Q: How does a binder grip a surface where acidic side chains, which favor water, lie among exposed leucines and aromatic rings? That is the problem at this mostly helical site on a carrier domain-containing protein from Mesorhizobium.

The target, possibly one domain of the protein: MTLLEIEQLVLKTLNALVAEKVEVSMTTRMRDLGLDSLDYNELATAIESRLGWFVDDYKLWQYESVRHVADAVASQELRTAEPPAVRQLLE

The starting minibinder: SRLREAEVIAYVYDEEGREQIFRITAEYPVGSSEKEVIRAALKELAKNLGTDADNYPVLLELDYIDANGERRFIEHGLTLPRQDVIAWKQQ

Predicted starting complex, target first:
């Protein structure tokens, strides 16, 4: 995926999570979106579904802005070799 | 609005991978989405957790009635950070 496509994926997902109640842009701070752990889990799942690699939802909490999240996806910093441990238990 | 109850089995893990099992019920409004039922389960689970750990890997098994009136059994895994446990204990 291109960086632009990644940016659009992240923006589209975040806009859906906040139900369009907050304007989301690349400069928006993640903490201003009012997200909880289930929202972060859903963001991780959206990234995984589109890109085909695993994301640890807890790692998403470290990023200060939407730009930082998008850059972390593009650089594959969020990628993990194995699914998060709890999802391995679903086997 | 009217409420339903989900039967929940929660498998919660510590940093050493040790498992704790909680059997709880969570209330949710009739017509709730799957996400809303999962969130209700996490809020109820948080009442049983301590706040000293940085986060909890969690696997939920839920038995609930969906918005169409059909019984569903689902499994959902995520990481529940301390900040959410603290916030939800205060509700």

A: It has to cover the nonpolar patches while leaving polar groups with partners. All structures and binding outcomes here are computational estimates, not measurements. Each candidate is compared with the reference, the best design so far.

Q: What does N55V do in the binder's third strand?

A: The modelled interaction gets weaker. Valine lies against target Tyr58 as asparagine does, but binder Leu78 loses contact with target Leu38. A more hydrophobic neighbor for that ring brings no evident benefit.

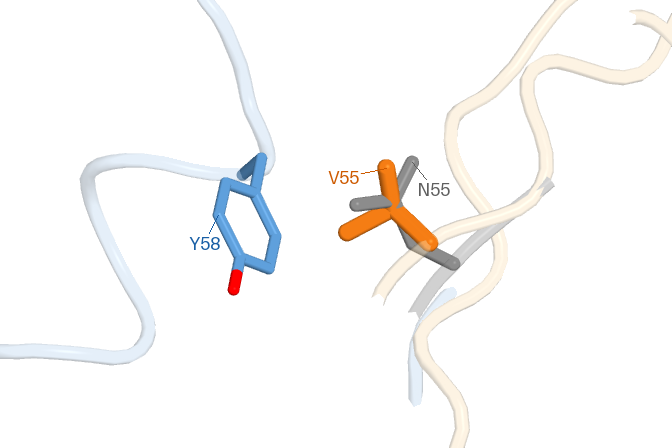
N55V beside target Tyr58, with the old side chain gray, the new one orange and target residues blue. The close-ups each come from a single predicted structure, whose polar contacts are dashed; the description keeps to bonds found in a majority of the models.

Q: And L42A, in the first helix?

A: It weakens the modelled interaction greatly. Either residue only grazes target Leu38, yet binder Gly77 loses its backbone hydrogen bond to target Asn41, and binder Leu78 leaves target Ser37 and Asn41. The larger leucine may brace the fourth strand, which carries both.

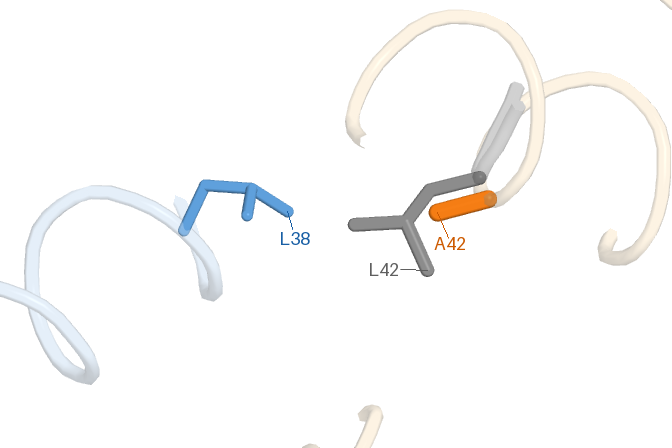
L42A with target Leu38.

Q: What about K35Q, in the same helix?

A: The modelled interaction gets much weaker. Binder Lys35 rests against target Leu38 and Glu42 and forms salt bridges with Asp39 and Glu42. With glutamine, no reliable bound arrangement emerges, so which loss matters is unclear.

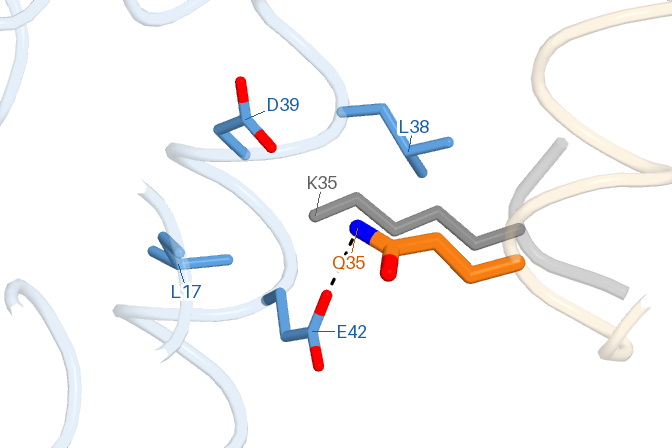
K35Q with target Leu17, Leu38, Asp39 and Glu42.

Q: How does D84L fare in the second helix?

A: This candidate's modelled interaction is far weaker. The aspartate touches target Asp36 and hydrogen-bonds to the backbone and side chain of target Ser37. Leucine's side chain cannot make those bonds, but without a dependable complex the cause stays uncertain.

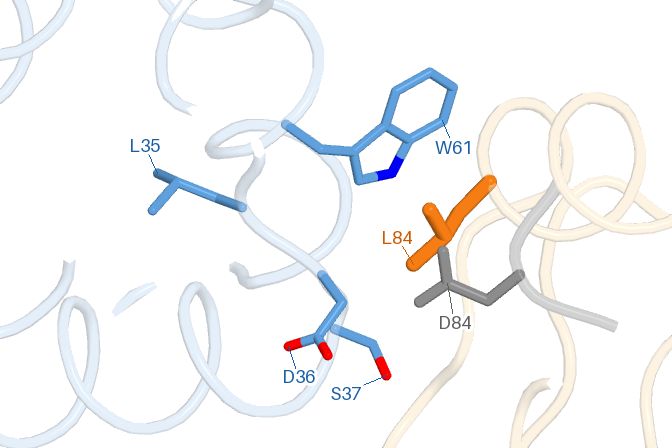
D84L with target Asp36, Ser37 and Trp61.

Q: What happens with T79S, in the fourth strand?

A: The modelled interaction gets much stronger, and this becomes the reference. Serine keeps threonine's backbone and side-chain hydrogen bonds to target Asp57 and its contact with target Tyr58, while binder Pro81 leaves target Ser37. Dropping a methyl group may ease the fit, but the contacts do not explain the gain.

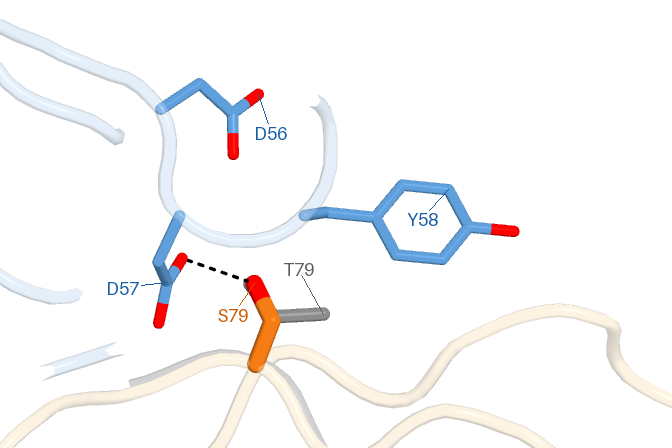
T79S with target Asp56, Asp57 and Tyr58.

Q: And R39M/E75R/L78V/L80F together?

A: They leave the modelled interaction far weaker, with no trustworthy placement. In the reference, binder Arg39 pairs with target Asp36 and Asp39, and binder Glu75 meets target Leu90. Binder Leu78 covers target Ser37, Leu38 and Asn41, while binder Leu80 merely brushes that serine. No single mutation can be blamed.

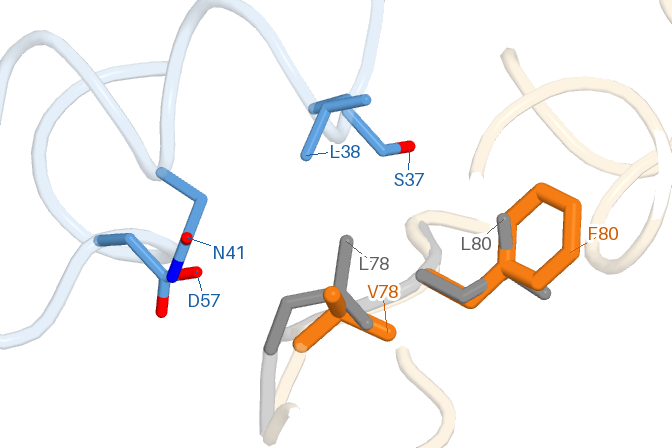
L78V and L80F, laid onto the earlier design's pose, with target Ser37, Leu38, Asn41 and Asp57.

Q: Does L62I, in the third strand, change anything?

A: The modelled interaction stays about the same, and the reference stands. Neither isomer makes lasting contact with the target.

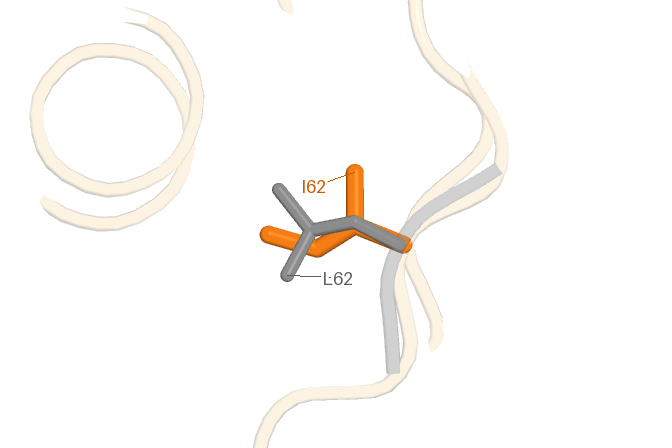
L62I, with no target residue close enough to draw.

Q: What of Y13R, in the first strand?

A: There is little change in the modelled interaction, so tyrosine stays. Arginine keeps the contact with target Leu89 but gives up Val86. Binder Pro57 and Leu59 pick up target Ala85 and Leu89 respectively, while binder Glu75 leaves target Leu90. These shifts may cancel.

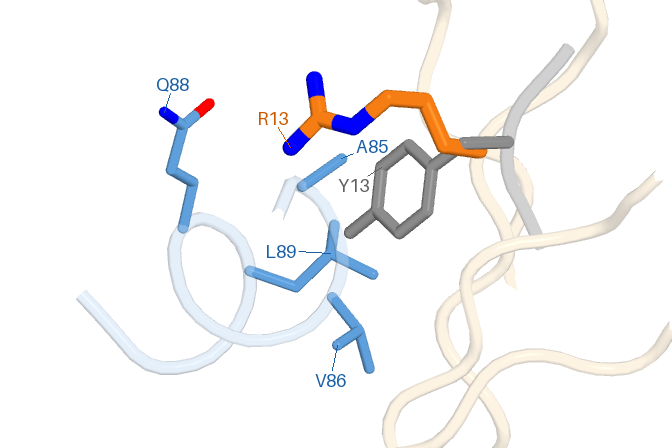
Y13R with target Ala85, Val86, Gln88 and Leu89.

Q: What does D84P do?

A: The modelled interaction weakens sharply. The reference's aspartate touches target Asp36 and Trp61 and bonds to Ser37, whereas this candidate cannot be placed with confidence. Proline lacks an amide hydrogen and restricts the backbone, so it may distort the second helix.

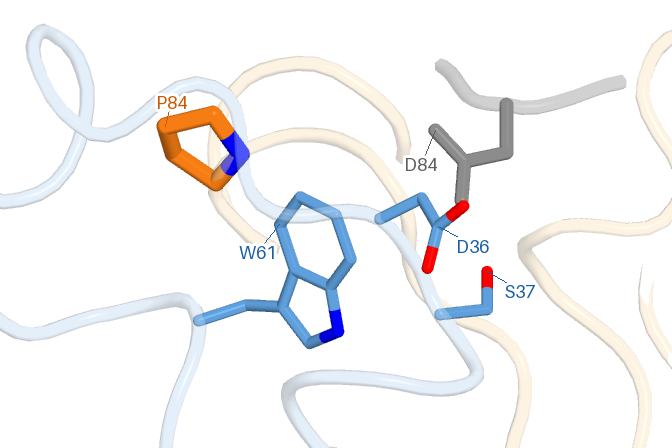
D84P, laid onto the earlier design's pose, with target Asp36, Ser37 and Trp61.

Q: And P57R, in the third strand?

A: The modelled interaction gets stronger, making this the reference. Arginine retains proline's contact with target Val86 and adds salt bridges to target Asp56 and Asp57. Reaching that acidic pair plausibly outweighs the links lost between binder Lys35 and target Asp39, and between binder Leu78 and target Leu38.

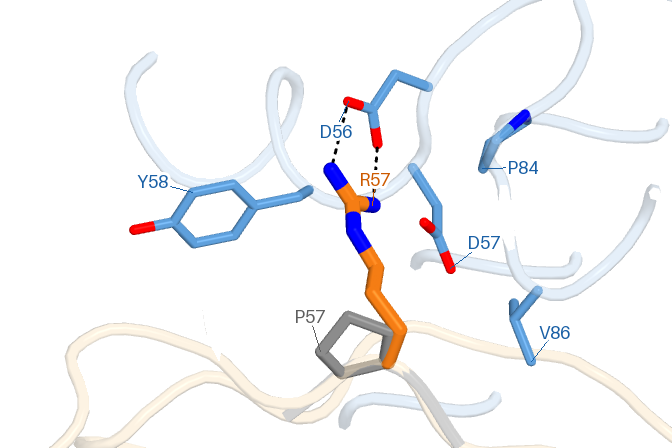
P57R with target Asp56, Asp57, Tyr58, Pro84 and Val86.

Q: How about R39P, in the first helix?

A: A much weaker modelled interaction results. Proline still touches target Leu38, but the salt bridges to target Asp36 and Asp39 vanish. Despite some new contacts elsewhere, binder Lys35 also loses its packing against target Leu38 and Glu42. Both lost charge and helix strain could contribute.

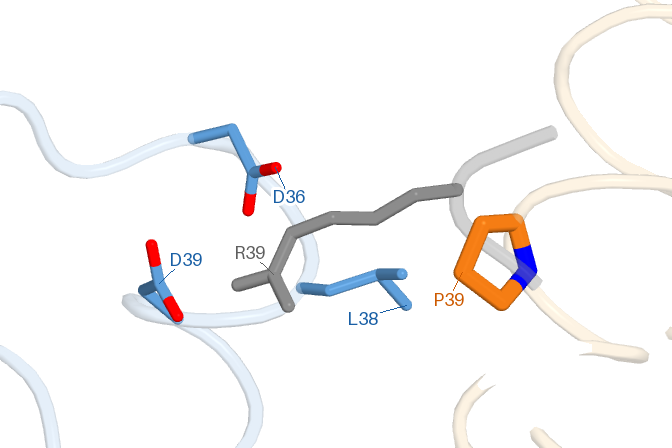
R39P with target Asp36, Leu38 and Asp39.

Q: What about N48L, further along that helix?

A: The modelled interaction is essentially unchanged, and the candidate is not kept. Neither residue steadily touches the target. Binder Lys35 regains its bridge to target Asp39, without evident benefit.

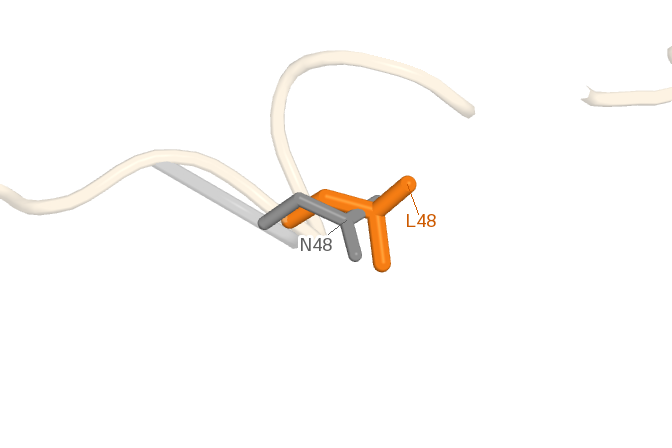
N48L, with no target residue near enough to show.

Q: What does H76D do in the fourth strand?

A: It leaves the modelled interaction about level, so histidine remains. Aspartate also hydrogen-bonds to target Asn41, though it drops the contact with target Leu38. Binder Gly77 loses its bond to that asparagine, perhaps offset by binder Lys35 bridging to target Asp39 again.

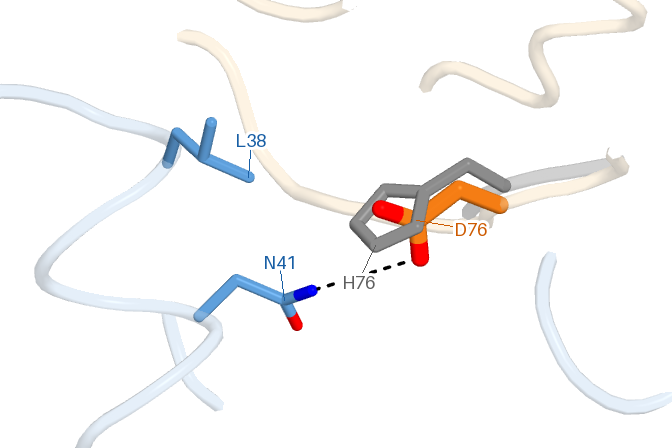
H76D with target Leu38 and Asn41.

Q: And D54K/L78Y/Q83I/D84A?

A: The modelled interaction becomes much weaker, and no convincing complex forms. In the reference, binder Asp54 only skims target Tyr58, but binder Leu78, Gln83 and Asp84 together cover target Asp36, Ser37, Asn41 and Trp61. Reshaping so much of that surface may spoil the fit, though the effects cannot be separated.

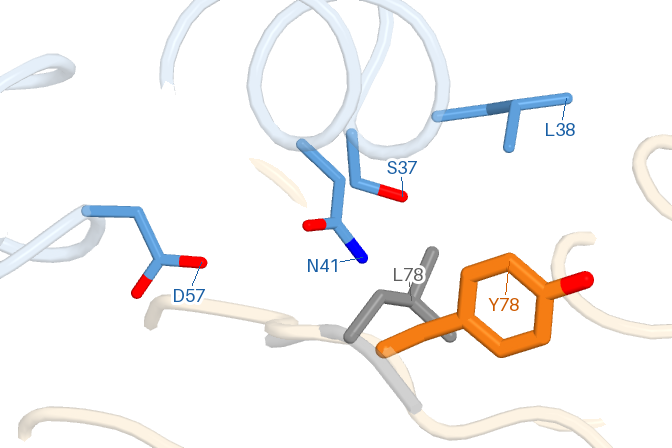
L78Y with target Ser37, Leu38, Asn41 and Asp57.

Q: What happens with D84I?

A: The modelled interaction holds about steady, and the reference keeps aspartate. Isoleucine loses the hydrogen bonds to target Ser37 yet still fits against target Asp36, Ser37 and Trp61. Those bonds therefore seem dispensable. The contacts do not explain why leucine fares so differently.

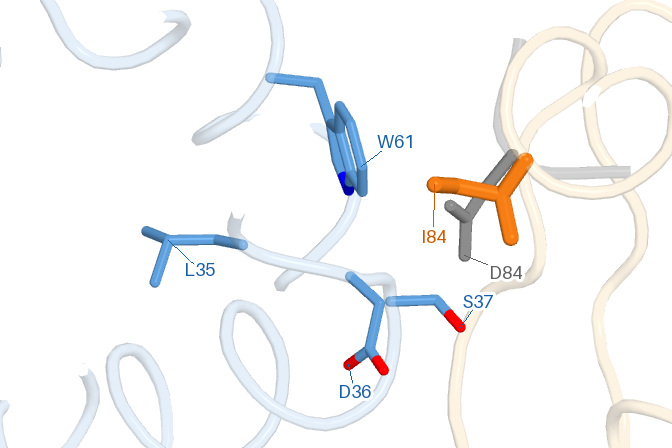
D84I with target Asp36, Ser37 and Trp61.

Q: How does E15Q/E34K/N48L/G77A fare?

A: It strengthens the modelled interaction and becomes the reference. Binder Ala77 keeps glycine's backbone bond to target Asn41 and adds packing against target Arg87 and Leu90. Binder Glu15 had only faint contact with target Tyr58, and the new Gln15, Lys34 and Leu48 have no steady partners on the target. Elsewhere, binder Arg57 reaches target Pro84, and binder Lys35 regains target Asp39. Alanine's methyl group is a plausible contributor, but no candidate isolates it.

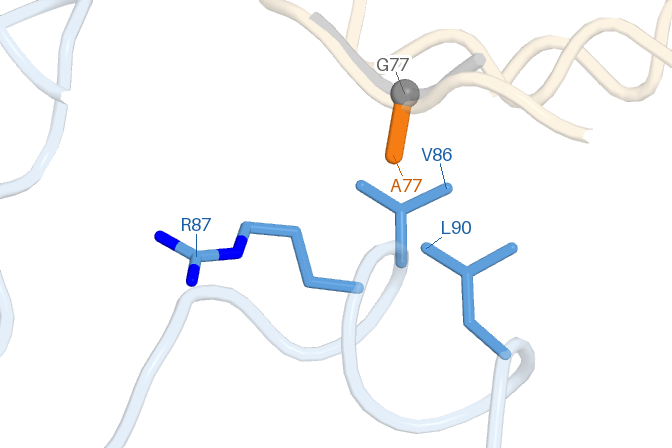
G77A with target Val86, Arg87 and Leu90.

Q: What about Y13Q/K35H/D54K/L78K?

A: The modelled interaction is far weaker, with the binder's position unresolved. Besides altering a loop, this replaces binder Tyr13 at target Val86 and Leu89, binder Lys35 at target Asp39 and Glu42, and binder Leu78 at target Leu38. Burying a charge in place of Leu78 could be costly, but that is only an inference.

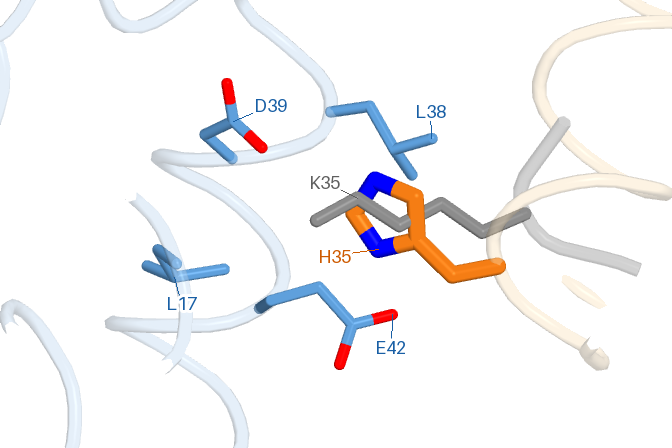
K35H, one of the combined mutations, with target Leu17, Leu38, Asp39 and Glu42.

Q: And K35H alone?

A: The modelled interaction barely moves, and lysine stays. Histidine lies against target Leu38 and Glu42 without the salt bridges. This mutation alone thus cannot account for the previous result, and lost charge alone seems not to explain K35Q.

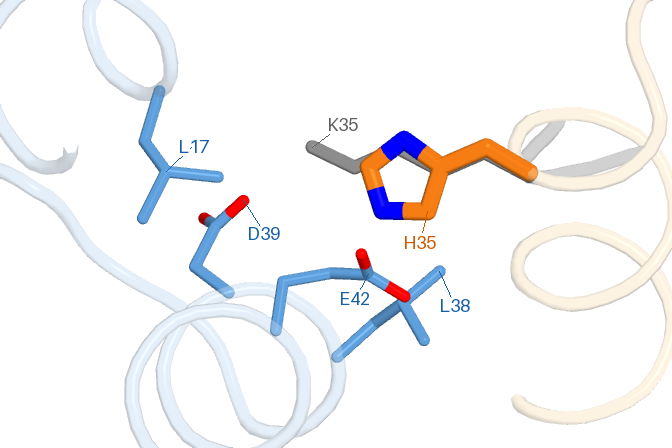
K35H with target Leu17, Leu38, Asp39 and Glu42.

Q: Which design comes out best overall?

A: The one carrying E15Q/E34K/N48L/P57R/G77A/T79S. Its modelled interaction is much stronger than the starting design's, and its interface is predicted with confidence.

Its sequence: SRLREAEVIAYVYDQEGREQIFRITAEYPVGSSKKEVIRAALKELAKLLGTDADNYRVLLELDYIDANGERRFIEHALSLPRQDVIAWKQQ

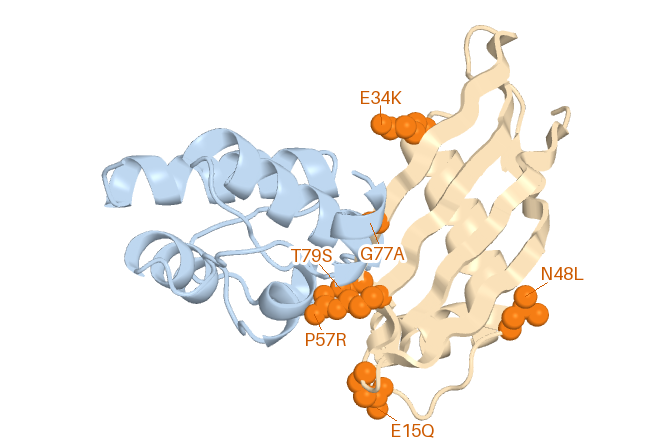
The whole final complex, with the target pale blue, the binder pale orange and side chains that differ from the start as orange spheres.

Q: What does this target want from a binder?

A: The predictions favor a closely fitting fourth strand whose backbone bonds to target Asn41 and Asp57. That means serine over threonine at binder position 79, leucine retained at 78, and possibly alanine at 77, facing target Arg87 and Leu90. They also favor arginines at binder positions 39 and 57, meeting the target's acidic pairs Asp36/Asp39 and Asp56/Asp57.

Elsewhere, fit seems to matter more than charge. Binder position 35 accepts lysine or histidine against target Leu38 and Glu42, but not glutamine. Binder position 84 accepts aspartate or isoleucine against target Ser37 and Trp61, but not leucine. The predictions argue against prolines at the binder's helical positions 39 and 84, against shrinking its Leu42, and against replacing its Leu78 together with other interface residues.